# Antibody Fv against a Bacillaceae glutaredoxin family protein

The binder covers a surface of this glutaredoxin family protein that runs from a proline and tyrosine patch beside the paired cysteines, across neighbouring loops, to a helix rich in glutamate.

Target sequence: MTKITIFTQTGCYPCIVLKHWLQQEKIDFVEKNITEDEQALEEFKELNLEFTPVSYIEHKGVKHQVLGISQKKFSNILSS

Starting Fv: VH: EVQLVESGGGLVQPGGSLRLSCAASGFNLEYHYIHWVRQAPGKGLEWVASITEYNGKTSYADSVKGRFTISADTSKNTAYLQMNSLRAEDTAVYYCAREYALTLAYWGQGTLVTVSS VL: DIQMTQSPSSLSASVGDRVTITCRASQSIRHYLAWYQQKPGKAPKLLIYSAKRLESGVPSRFSGSRSGTDFTLTISSLQPEDFATYYCQQYGRSSLTFGQGTKVEIK

Here is the predicted structure of the unmutated complex.
């Protein structure tokens, strides 16, 4: 029903904050770490993403993108 | 358009201090890793310092650790390099650079720092 | 700190020549190696990332390769605009280090 993918990089403080928050809220996600995964890096560049974290949320068949660590935007999407 | 403009270079005596500025435009500095890289006249590139997003973790080259401090003021979209206890070997053009996808893709024009008696 | 040993320090070559520049890391950095081109009075320009990936807008005559801790930048057919100094740079650690540079002169 809900599918979350986040692009991260190693040493990225906002990525750490976001992951910690998602884990504390018991929200499952797939991490695409551009530092550790070369395929993730190429996908990041192909999507023309400028920074990390970037989240892709599919919730009730609707796709969303969240740039950065906006926990409020995450919560609003998941509550809809 | 991404732009980085360094300023604050000049002539300073050994043991002195200088603060360099890196004014960013075309992007929000808060979301990006910023680096300082220097180049002594006729020599190669030397990484100096970095700061991660949201004024997060800082890192320094051993040659400057304890003497230089990198920082950022997100309200002014500007990064800084505070240089204390300057030595003759710190003489260089200082570039600021923005990381993109793990590498240094955007660079400023550089500002010259000369440390001389 | 990872030391990057770059060779040669300089070379002279003719237009159309195949030019090879090498860089060796003192410890494993996996594929975290970039190549930069710098022309006099200008900031460096990124050419290659992830050891062998070509940056957007960079001519296909540039290529990179890796064998263990040895990395190579190749210019398959040297052009007049390729006169520059080339630097390798590792980013496999929190500190970054550059090779000392290779000056390419066109005869």
């Amino acid at each position: 029903m809900t599918k979350i993918t986040i692009f991260t990089q190693t040493g990225c403080y906002p990525c750490i904050v976001l992951k910690h928050w998602l884990q504390q809220e018991k929200i499952d996600f797939v991490e695409k770490n551009i530092t550790e995964d070369e395929q993730a890096l190429e996908e990041f560049k192909e999507l023309n993403l400028e920074f990390t974290p970037v989240s892709y949320i599919e919730h009730k068949g609707v796709k969303h993108q969240v740039l950065g660590i906006s926990q409020k935007k995450f919560s609003n999407i998941l509550s809809s | 358009e991404v732009q980085l403009v360094e300023s604050g270079g000049g002539l300073v005596q050994p043991g002195g201090s200088l603060r360099l500025s890196c004014a960013a435009s075309g992007f929000n500095l808060e979301y990006h890793y910023i680096h300082w890289v220097r180049q002594a006249p006729g020599k190669g590139l030397e990484w100096v310092a970095s700061i991660t997003e949201y004024n997060g973790k800082t890192s320094y080259a051993d040659s400057v650790k304890g003497r230089f401090t990198i920082s950022a003021d997100t309200s002014k979209n500007t990064a800084y390099l505070q240089m204390n206890s300057l030595r003759a070997e710190d003489t260089a053009v200082y570039y600021c650079a923005r990381e993109y996808a793990l590498t240094l893709a955007y660079w400023g024009q550089g500002t010259l720092v000369t440390v001389s008696s | 700190d990872i030391q990057m040993t770059q060779s040669p320090s300089s070379l002279s070559a003719s237009v159309g020549d195949r030019v090879t520049i090498t860089c060796r890391a003192s410890q494993s950095i996996r594929h975290y190696l970039a190549w930069y081109q710098q022309k006099p009075g200008k900031a460096p320009k990124l050419l290659i990332y992830s050891a062998k990936r070509l940056e957007s807008g960079v001519p296909s005559r540039f290529s990179g390769s890796r064998s263990g801790t040895d990395f190579t930048l190749t210019i398959s057919s040297l052009q007049p605009e390729d006169f520059a100094t080339y630097y390798c740079q590792q980013y496999g650690r929190s500190s970054l280090t550059f090779g000392q540079g290779t000056k390419v002169e066109i005869k």

All structures and outcomes here are computed, and no binding has been measured. HC and LC mark the binder's heavy and light chains, numbered sequentially along each chain. Each mutant is built on the best design so far and compared with it; substitutions carry forward only where stated.

## The heavy-chain loops

Introduced together, HC E53V and HC Y100F are a large predicted setback for binding. In CDR-H2, HC E53 rests against target C12 and P14. In CDR-H3, HC Y100 contacts target F44 and E50 and hydrogen-bonds to the backbone of target L49. Valine removes a charge and phenylalanine a hydroxyl, but the mutant cannot be placed reliably on the target, and either substitution could be responsible.

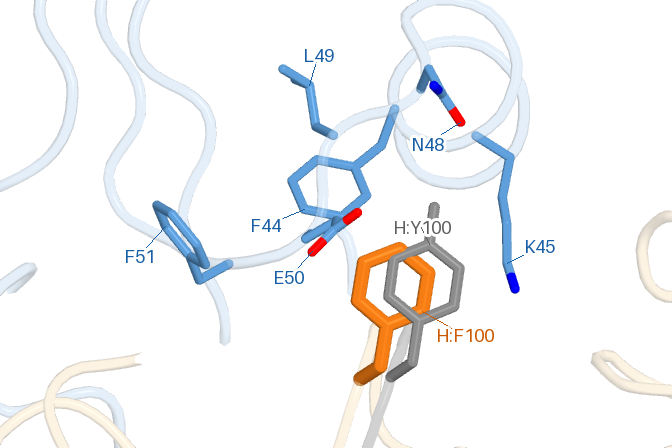
HC Y100F, with the old side chain gray, the new one orange, and target residues including F44, L49 and E50 blue. Here and below, any dashes link polar atoms that lie close in one sampled model; the discussion ignores those that don't recur across predictions.

The next mutant combines HC E53K, HC Y100N and LC S50R. Predicted affinity is much worse. Lysine reverses the charge beside target P14, asparagine removes the ring against target F44, and arginine adds bulk where serine only grazes target E38 and L41. No dependable binding mode emerges to separate these effects.

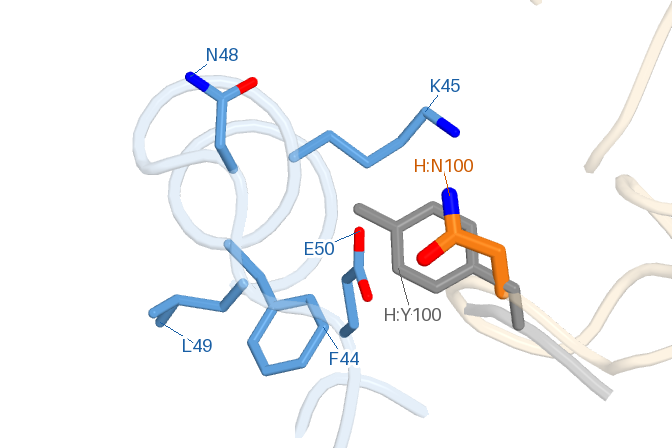
HC Y100N beside target F44, K45, N48, L49 and E50.

Introducing HC L102F is expected to lower binding sharply. This CDR-H3 leucine nestles among target I34, T35 and L41. Phenylalanine is also hydrophobic, so its larger, rigid shape is the likely problem, although the mutant's placement is too uncertain to show a clash.

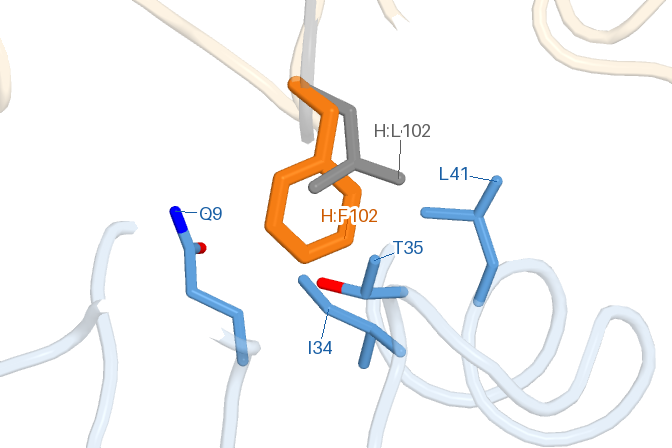
HC L102F laid onto the earlier design's pose, with target Q9, I34, T35 and L41.

## The light chain along the charged helix

In this binder, LC E55G is a major setback for predicted binding. The CDR-L2 glutamate forms a salt bridge with target K45. Glycine cannot, and the complex is no longer modelled with confidence. The missing charge pair is the simplest explanation, though added backbone flexibility may contribute.

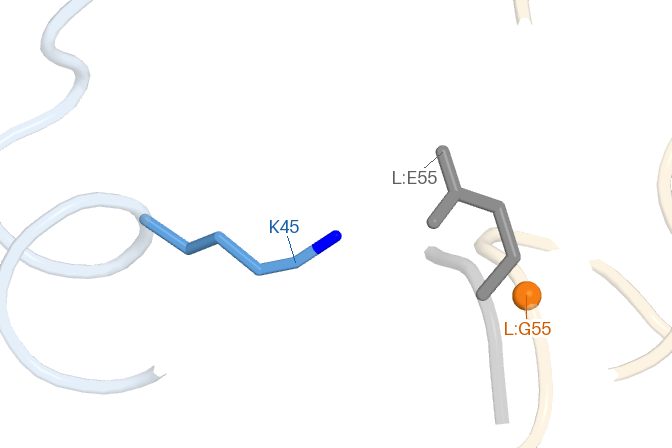
LC E55G near target K45.

With LC Y49W, predicted affinity worsens greatly. This framework tyrosine lies across target L41, E42 and K45 and hydrogen-bonds to target E42. The tryptophan mutant has no reliable pose, perhaps because its larger ring lacks the hydroxyl and fits the helix poorly.

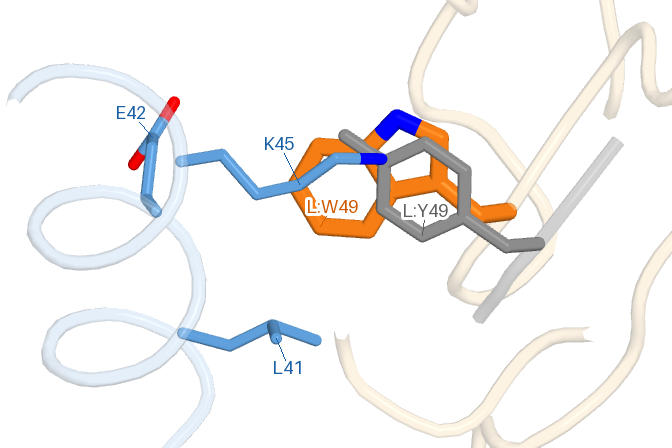
LC Y49W beside target L41, E42 and K45.

Introducing LC Y49S with LC E55Q is predicted to lower binding steeply. Serine is too short to cover target L41, E42 and K45 as tyrosine does, and glutamine keeps glutamate's length without the charge that pairs with target K45. Both plausibly loosen the hold on the helix, but the new contacts are uncertain.

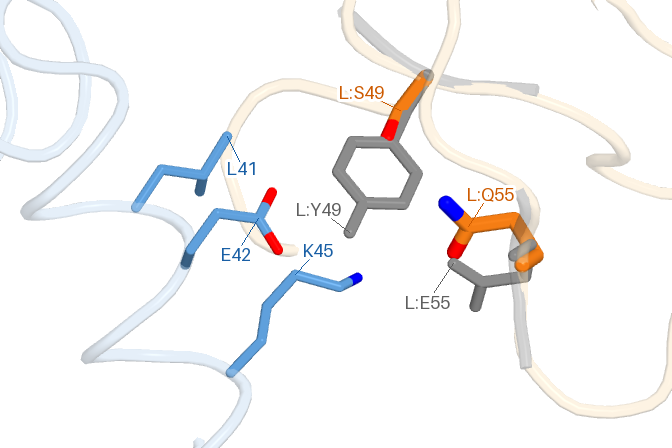
LC Y49S and LC E55Q laid onto the earlier design's pose, with target L41, E42 and K45.

## The flanks of the interface

Together, HC Y54S and LC S50N are a predicted setback for binding. The first removes a CDR-H2 ring from target P14, and the second enlarges a residue that only brushes target E38 and L41. Aromatic rings pack well against proline, so that loss may matter, but there is no trustworthy pose to support either explanation.

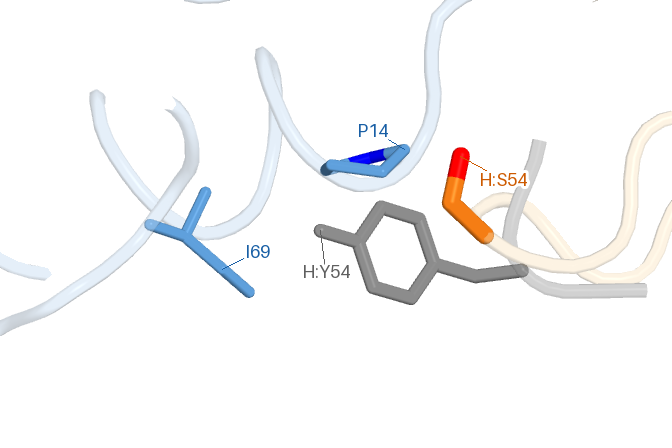
HC Y54S beside target P14 and I69.

Next come HC H32Q and LC R30K. Predicted affinity improves, and both carry forward. In CDR-H1, histidine's packing against target E50 and F51 gives way to a glutamine hydrogen bond with the backbone of target E50. In CDR-L1, arginine's salt bridge to target E36 disappears, and lysine finds no lasting partner. Meanwhile, HC Y31 gains contact with target P14, and HC Y54 with target Y13 and I69. Closer seating of the heavy chain may outweigh the lost bridge, though neither substitution is tested alone.

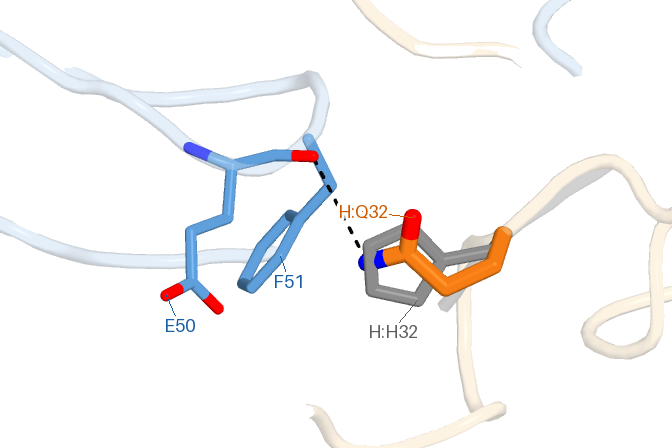
HC H32Q beside target E50 and F51.

Introducing LC E55K is expected to lower binding severely. It replaces the salt bridge to target K45 with a pair of like charges, and no convincing complex results. As with glycine and glutamine, this suggests that the position needs its negative charge.

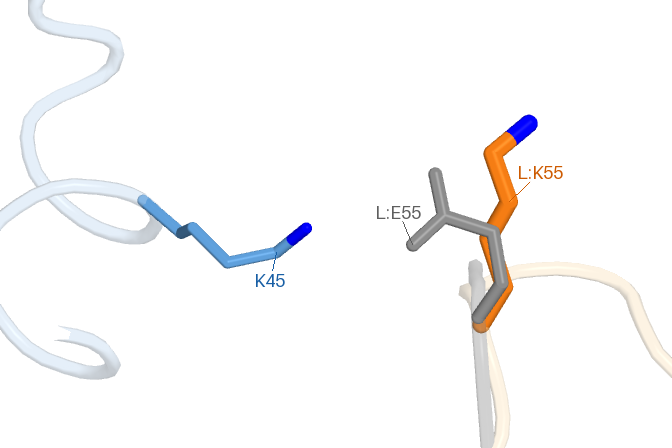
LC E55K laid onto the earlier design's pose, with target K45.

## CDR-L1 and the target loop around T35

Introduced into this binder, LC H31R is a predicted improvement for binding and carries forward. Histidine simply leans on target E38. Arginine keeps that contact, adds a salt bridge to the same glutamate and hydrogen-bonds to the backbone of target T35. Its reach and positive charge appear well suited to this acidic stretch.

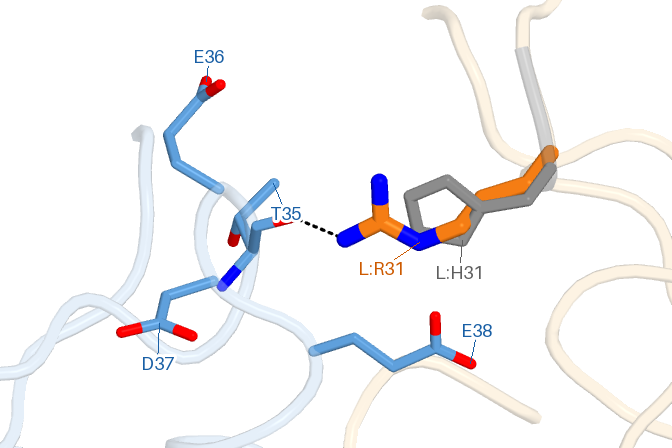
LC H31R beside target T35, E36, D37 and E38.

The following mutant carries HC T52H, HC N55D and LC Y32H. Predicted affinity improves, making this the best design so far. HC H52 reaches target P14, whereas threonine has no steady contact, and HC D55 stays against target Y13. LC H32 keeps tyrosine's hydrogen bond to the backbone of target T35 but gives up the packing there.

Elsewhere, LC K30 gains a salt bridge with target E36, while HC Y31 stops packing against target I69 and HC Y100 against target E50. The new proline contact and salt bridge may explain the gain, but the credit belongs to the set.

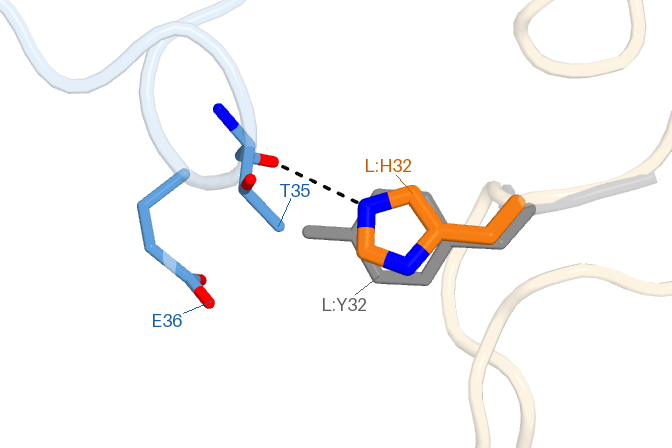
LC Y32H beside target T35 and E36.

## CDR-H3 and the helix face

Introducing HC L102P is predicted to lower binding greatly. Leucine contacts target Q9, I34, T35 and L41, whereas proline only skims target Q9. HC Y100 gains contact with target K45, but packing is lost between HC A101 and target F44, LC Y49 and target E42, and LC R53 and target E38. Proline probably underfills the site and reshapes the loop, disturbing its neighbours.

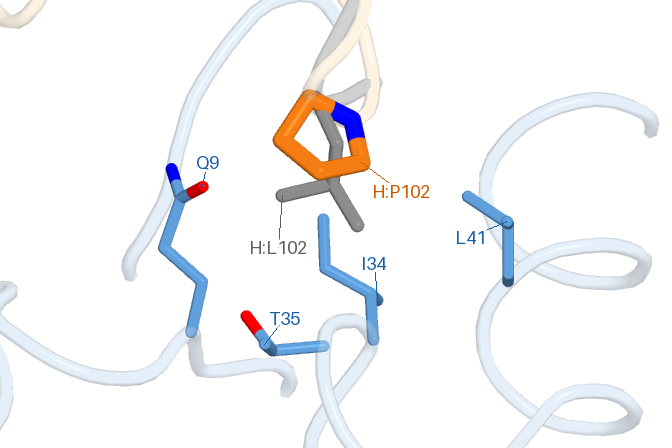
HC L102P beside target Q9, I34, T35 and L41.

In combination, HC Y100R, LC Y49S and LC E55D are a large setback for modelled binding. Aromatic cover is removed from target F44 and from target L41, E42 and K45. Aspartate keeps the negative charge but may be too short to reach target K45. Without a credible pose, the cost of each remains unknown.

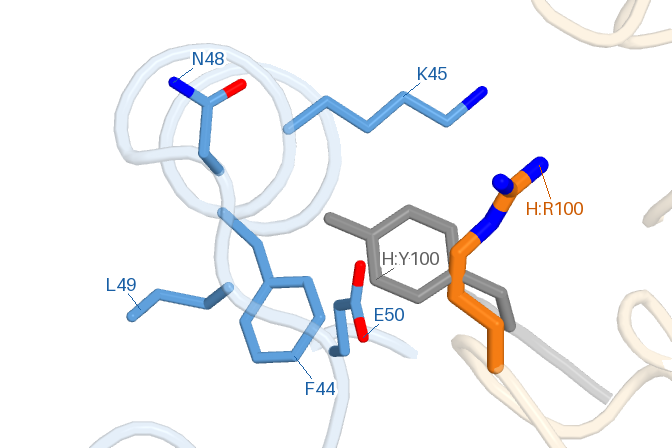
HC Y100R beside target F44, K45, N48, L49 and E50.

## The heavy-chain aromatic contacts

With HC Y33S, HC Y54L and LC R53Q, predicted affinity falls a long way. Serine loses tyrosine's contact with target Q9. Leucine retains target P14 but not Y13 or I69. Glutamine hardly reaches target E38 and E42, both salt-bridged by the arginine it replaces. HC Y31 also loses its packing against target P14, P53 and G68. These widespread losses seem to outweigh a new contact between LC H32 and target T35.

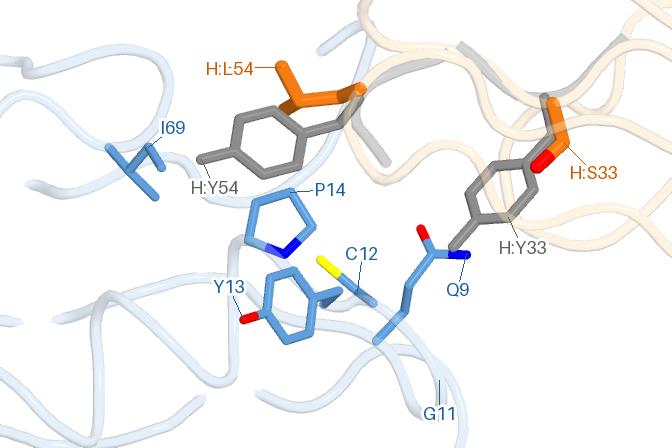
HC Y54L and HC Y33S with target residues including Q9, Y13, P14 and I69.

Introducing HC Y54F is expected to leave binding about the same, and the best design so far keeps its tyrosine. Both rings contact target Y13, P14 and I69, which suggests that the ring does the work here and the hydroxyl adds little.

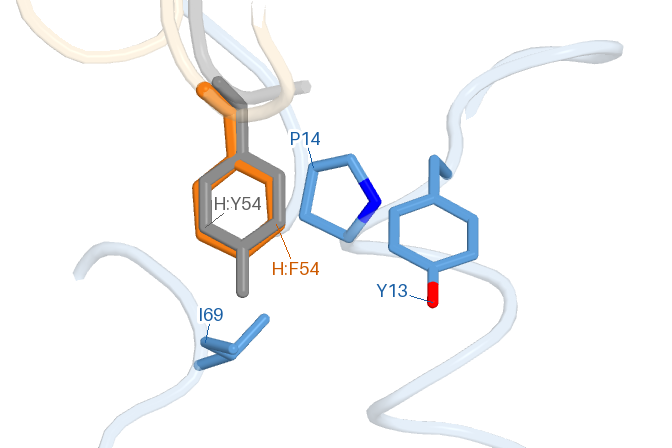
HC Y54F beside target Y13, P14 and I69.

Introduced together, HC Y31E, HC Y100F and LC R31K are a severe predicted setback. HC Y31 covers target P14, F51, P53 and G68 and hydrogen-bonds to the backbone of target I69; glutamate seems a poor match for that largely nonpolar patch. Phenylalanine lacks a hydroxyl for the backbone of target L49, and lysine may not span target T35 and E38 as arginine does. The mutant's own contacts cannot be assigned reliably.

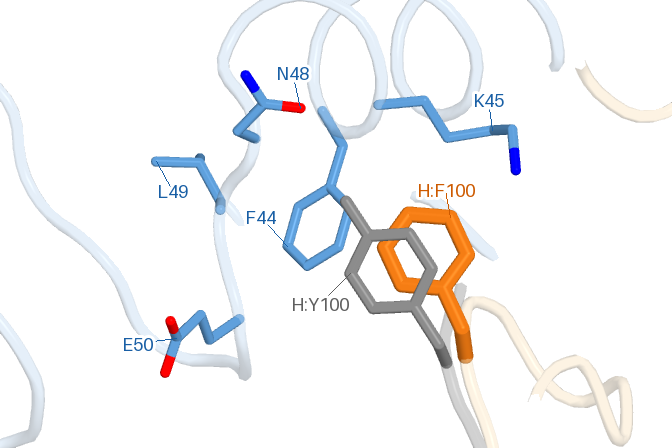
HC Y100F laid onto the earlier design's pose, with target residues including F44, L49 and E50.

For HC Y100F paired with LC S50T, predicted affinity is far worse, and the binder's placement is uncertain. Threonine adds a methyl group where serine scarcely meets target E38 and L41, while phenylalanine removes the hydroxyl available to the backbone of target L49. Every mutant containing HC Y100F fares badly, which points to that hydrogen bond, but the substitution never appears alone and crowding by threonine remains possible.

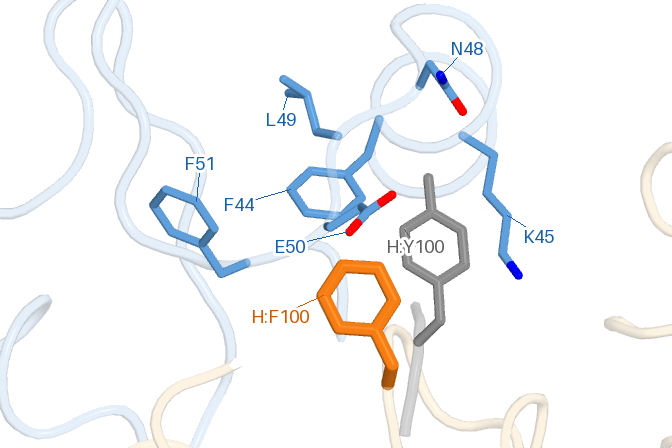
HC Y100F with target residues including F44, L49, E50 and F51.

## The whole interface

The best design overall carries HC H32Q, T52H and N55D with LC R30K, H31R and Y32H. It is predicted to bind far better than the starting Fv, and its interface is modelled with confidence.

Final Fv: VH: EVQLVESGGGLVQPGGSLRLSCAASGFNLEYQYIHWVRQAPGKGLEWVASIHEYDGKTSYADSVKGRFTISADTSKNTAYLQMNSLRAEDTAVYYCAREYALTLAYWGQGTLVTVSS VL: DIQMTQSPSSLSASVGDRVTITCRASQSIKRHLAWYQQKPGKAPKLLIYSAKRLESGVPSRFSGSRSGTDFTLTISSLQPEDFATYYCQQYGRSSLTFGQGTKVEIK

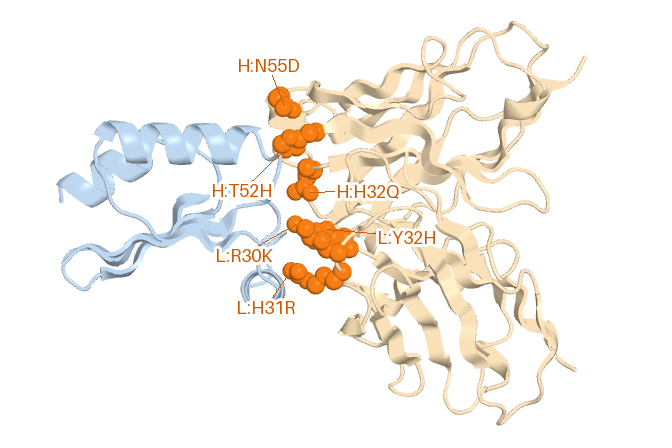
The final complex, with the target pale blue, the binder pale orange and side chains that differ from the start as orange spheres.

Along the target's charged helix and the loop before it, the predictions favor complementary charges: LC R31 for target E38, LC R53 for target E38 and E42, LC K30 for target E36, and LC E55 for target K45. Single substitutions support LC R31 and LC E55 most directly. They also favor tyrosine over tryptophan at LC 49, and leucine at HC 102 against target I34, T35 and L41.

Across the remaining surface, the predictions favor aromatic rings, with HC Y31, H52 and Y54 around target P14, HC Y33 on target Q9 and HC Y100 on target F44. Hydrogen bonds to the target backbone accompany them, including those from HC Q32, HC R98, HC Y100 and LC H32. Most of this evidence comes from combined substitutions and modelled contacts. Phenylalanine serves about as well at HC 54, while tyrosine remains the safer choice at HC 100.

The predictions argue against neutralizing or reversing LC E55, replacing HC L102 with a bulky ring or proline, and exchanging the tyrosines at HC 31, 33, 54 and 100 or LC 49 for small or charged side chains.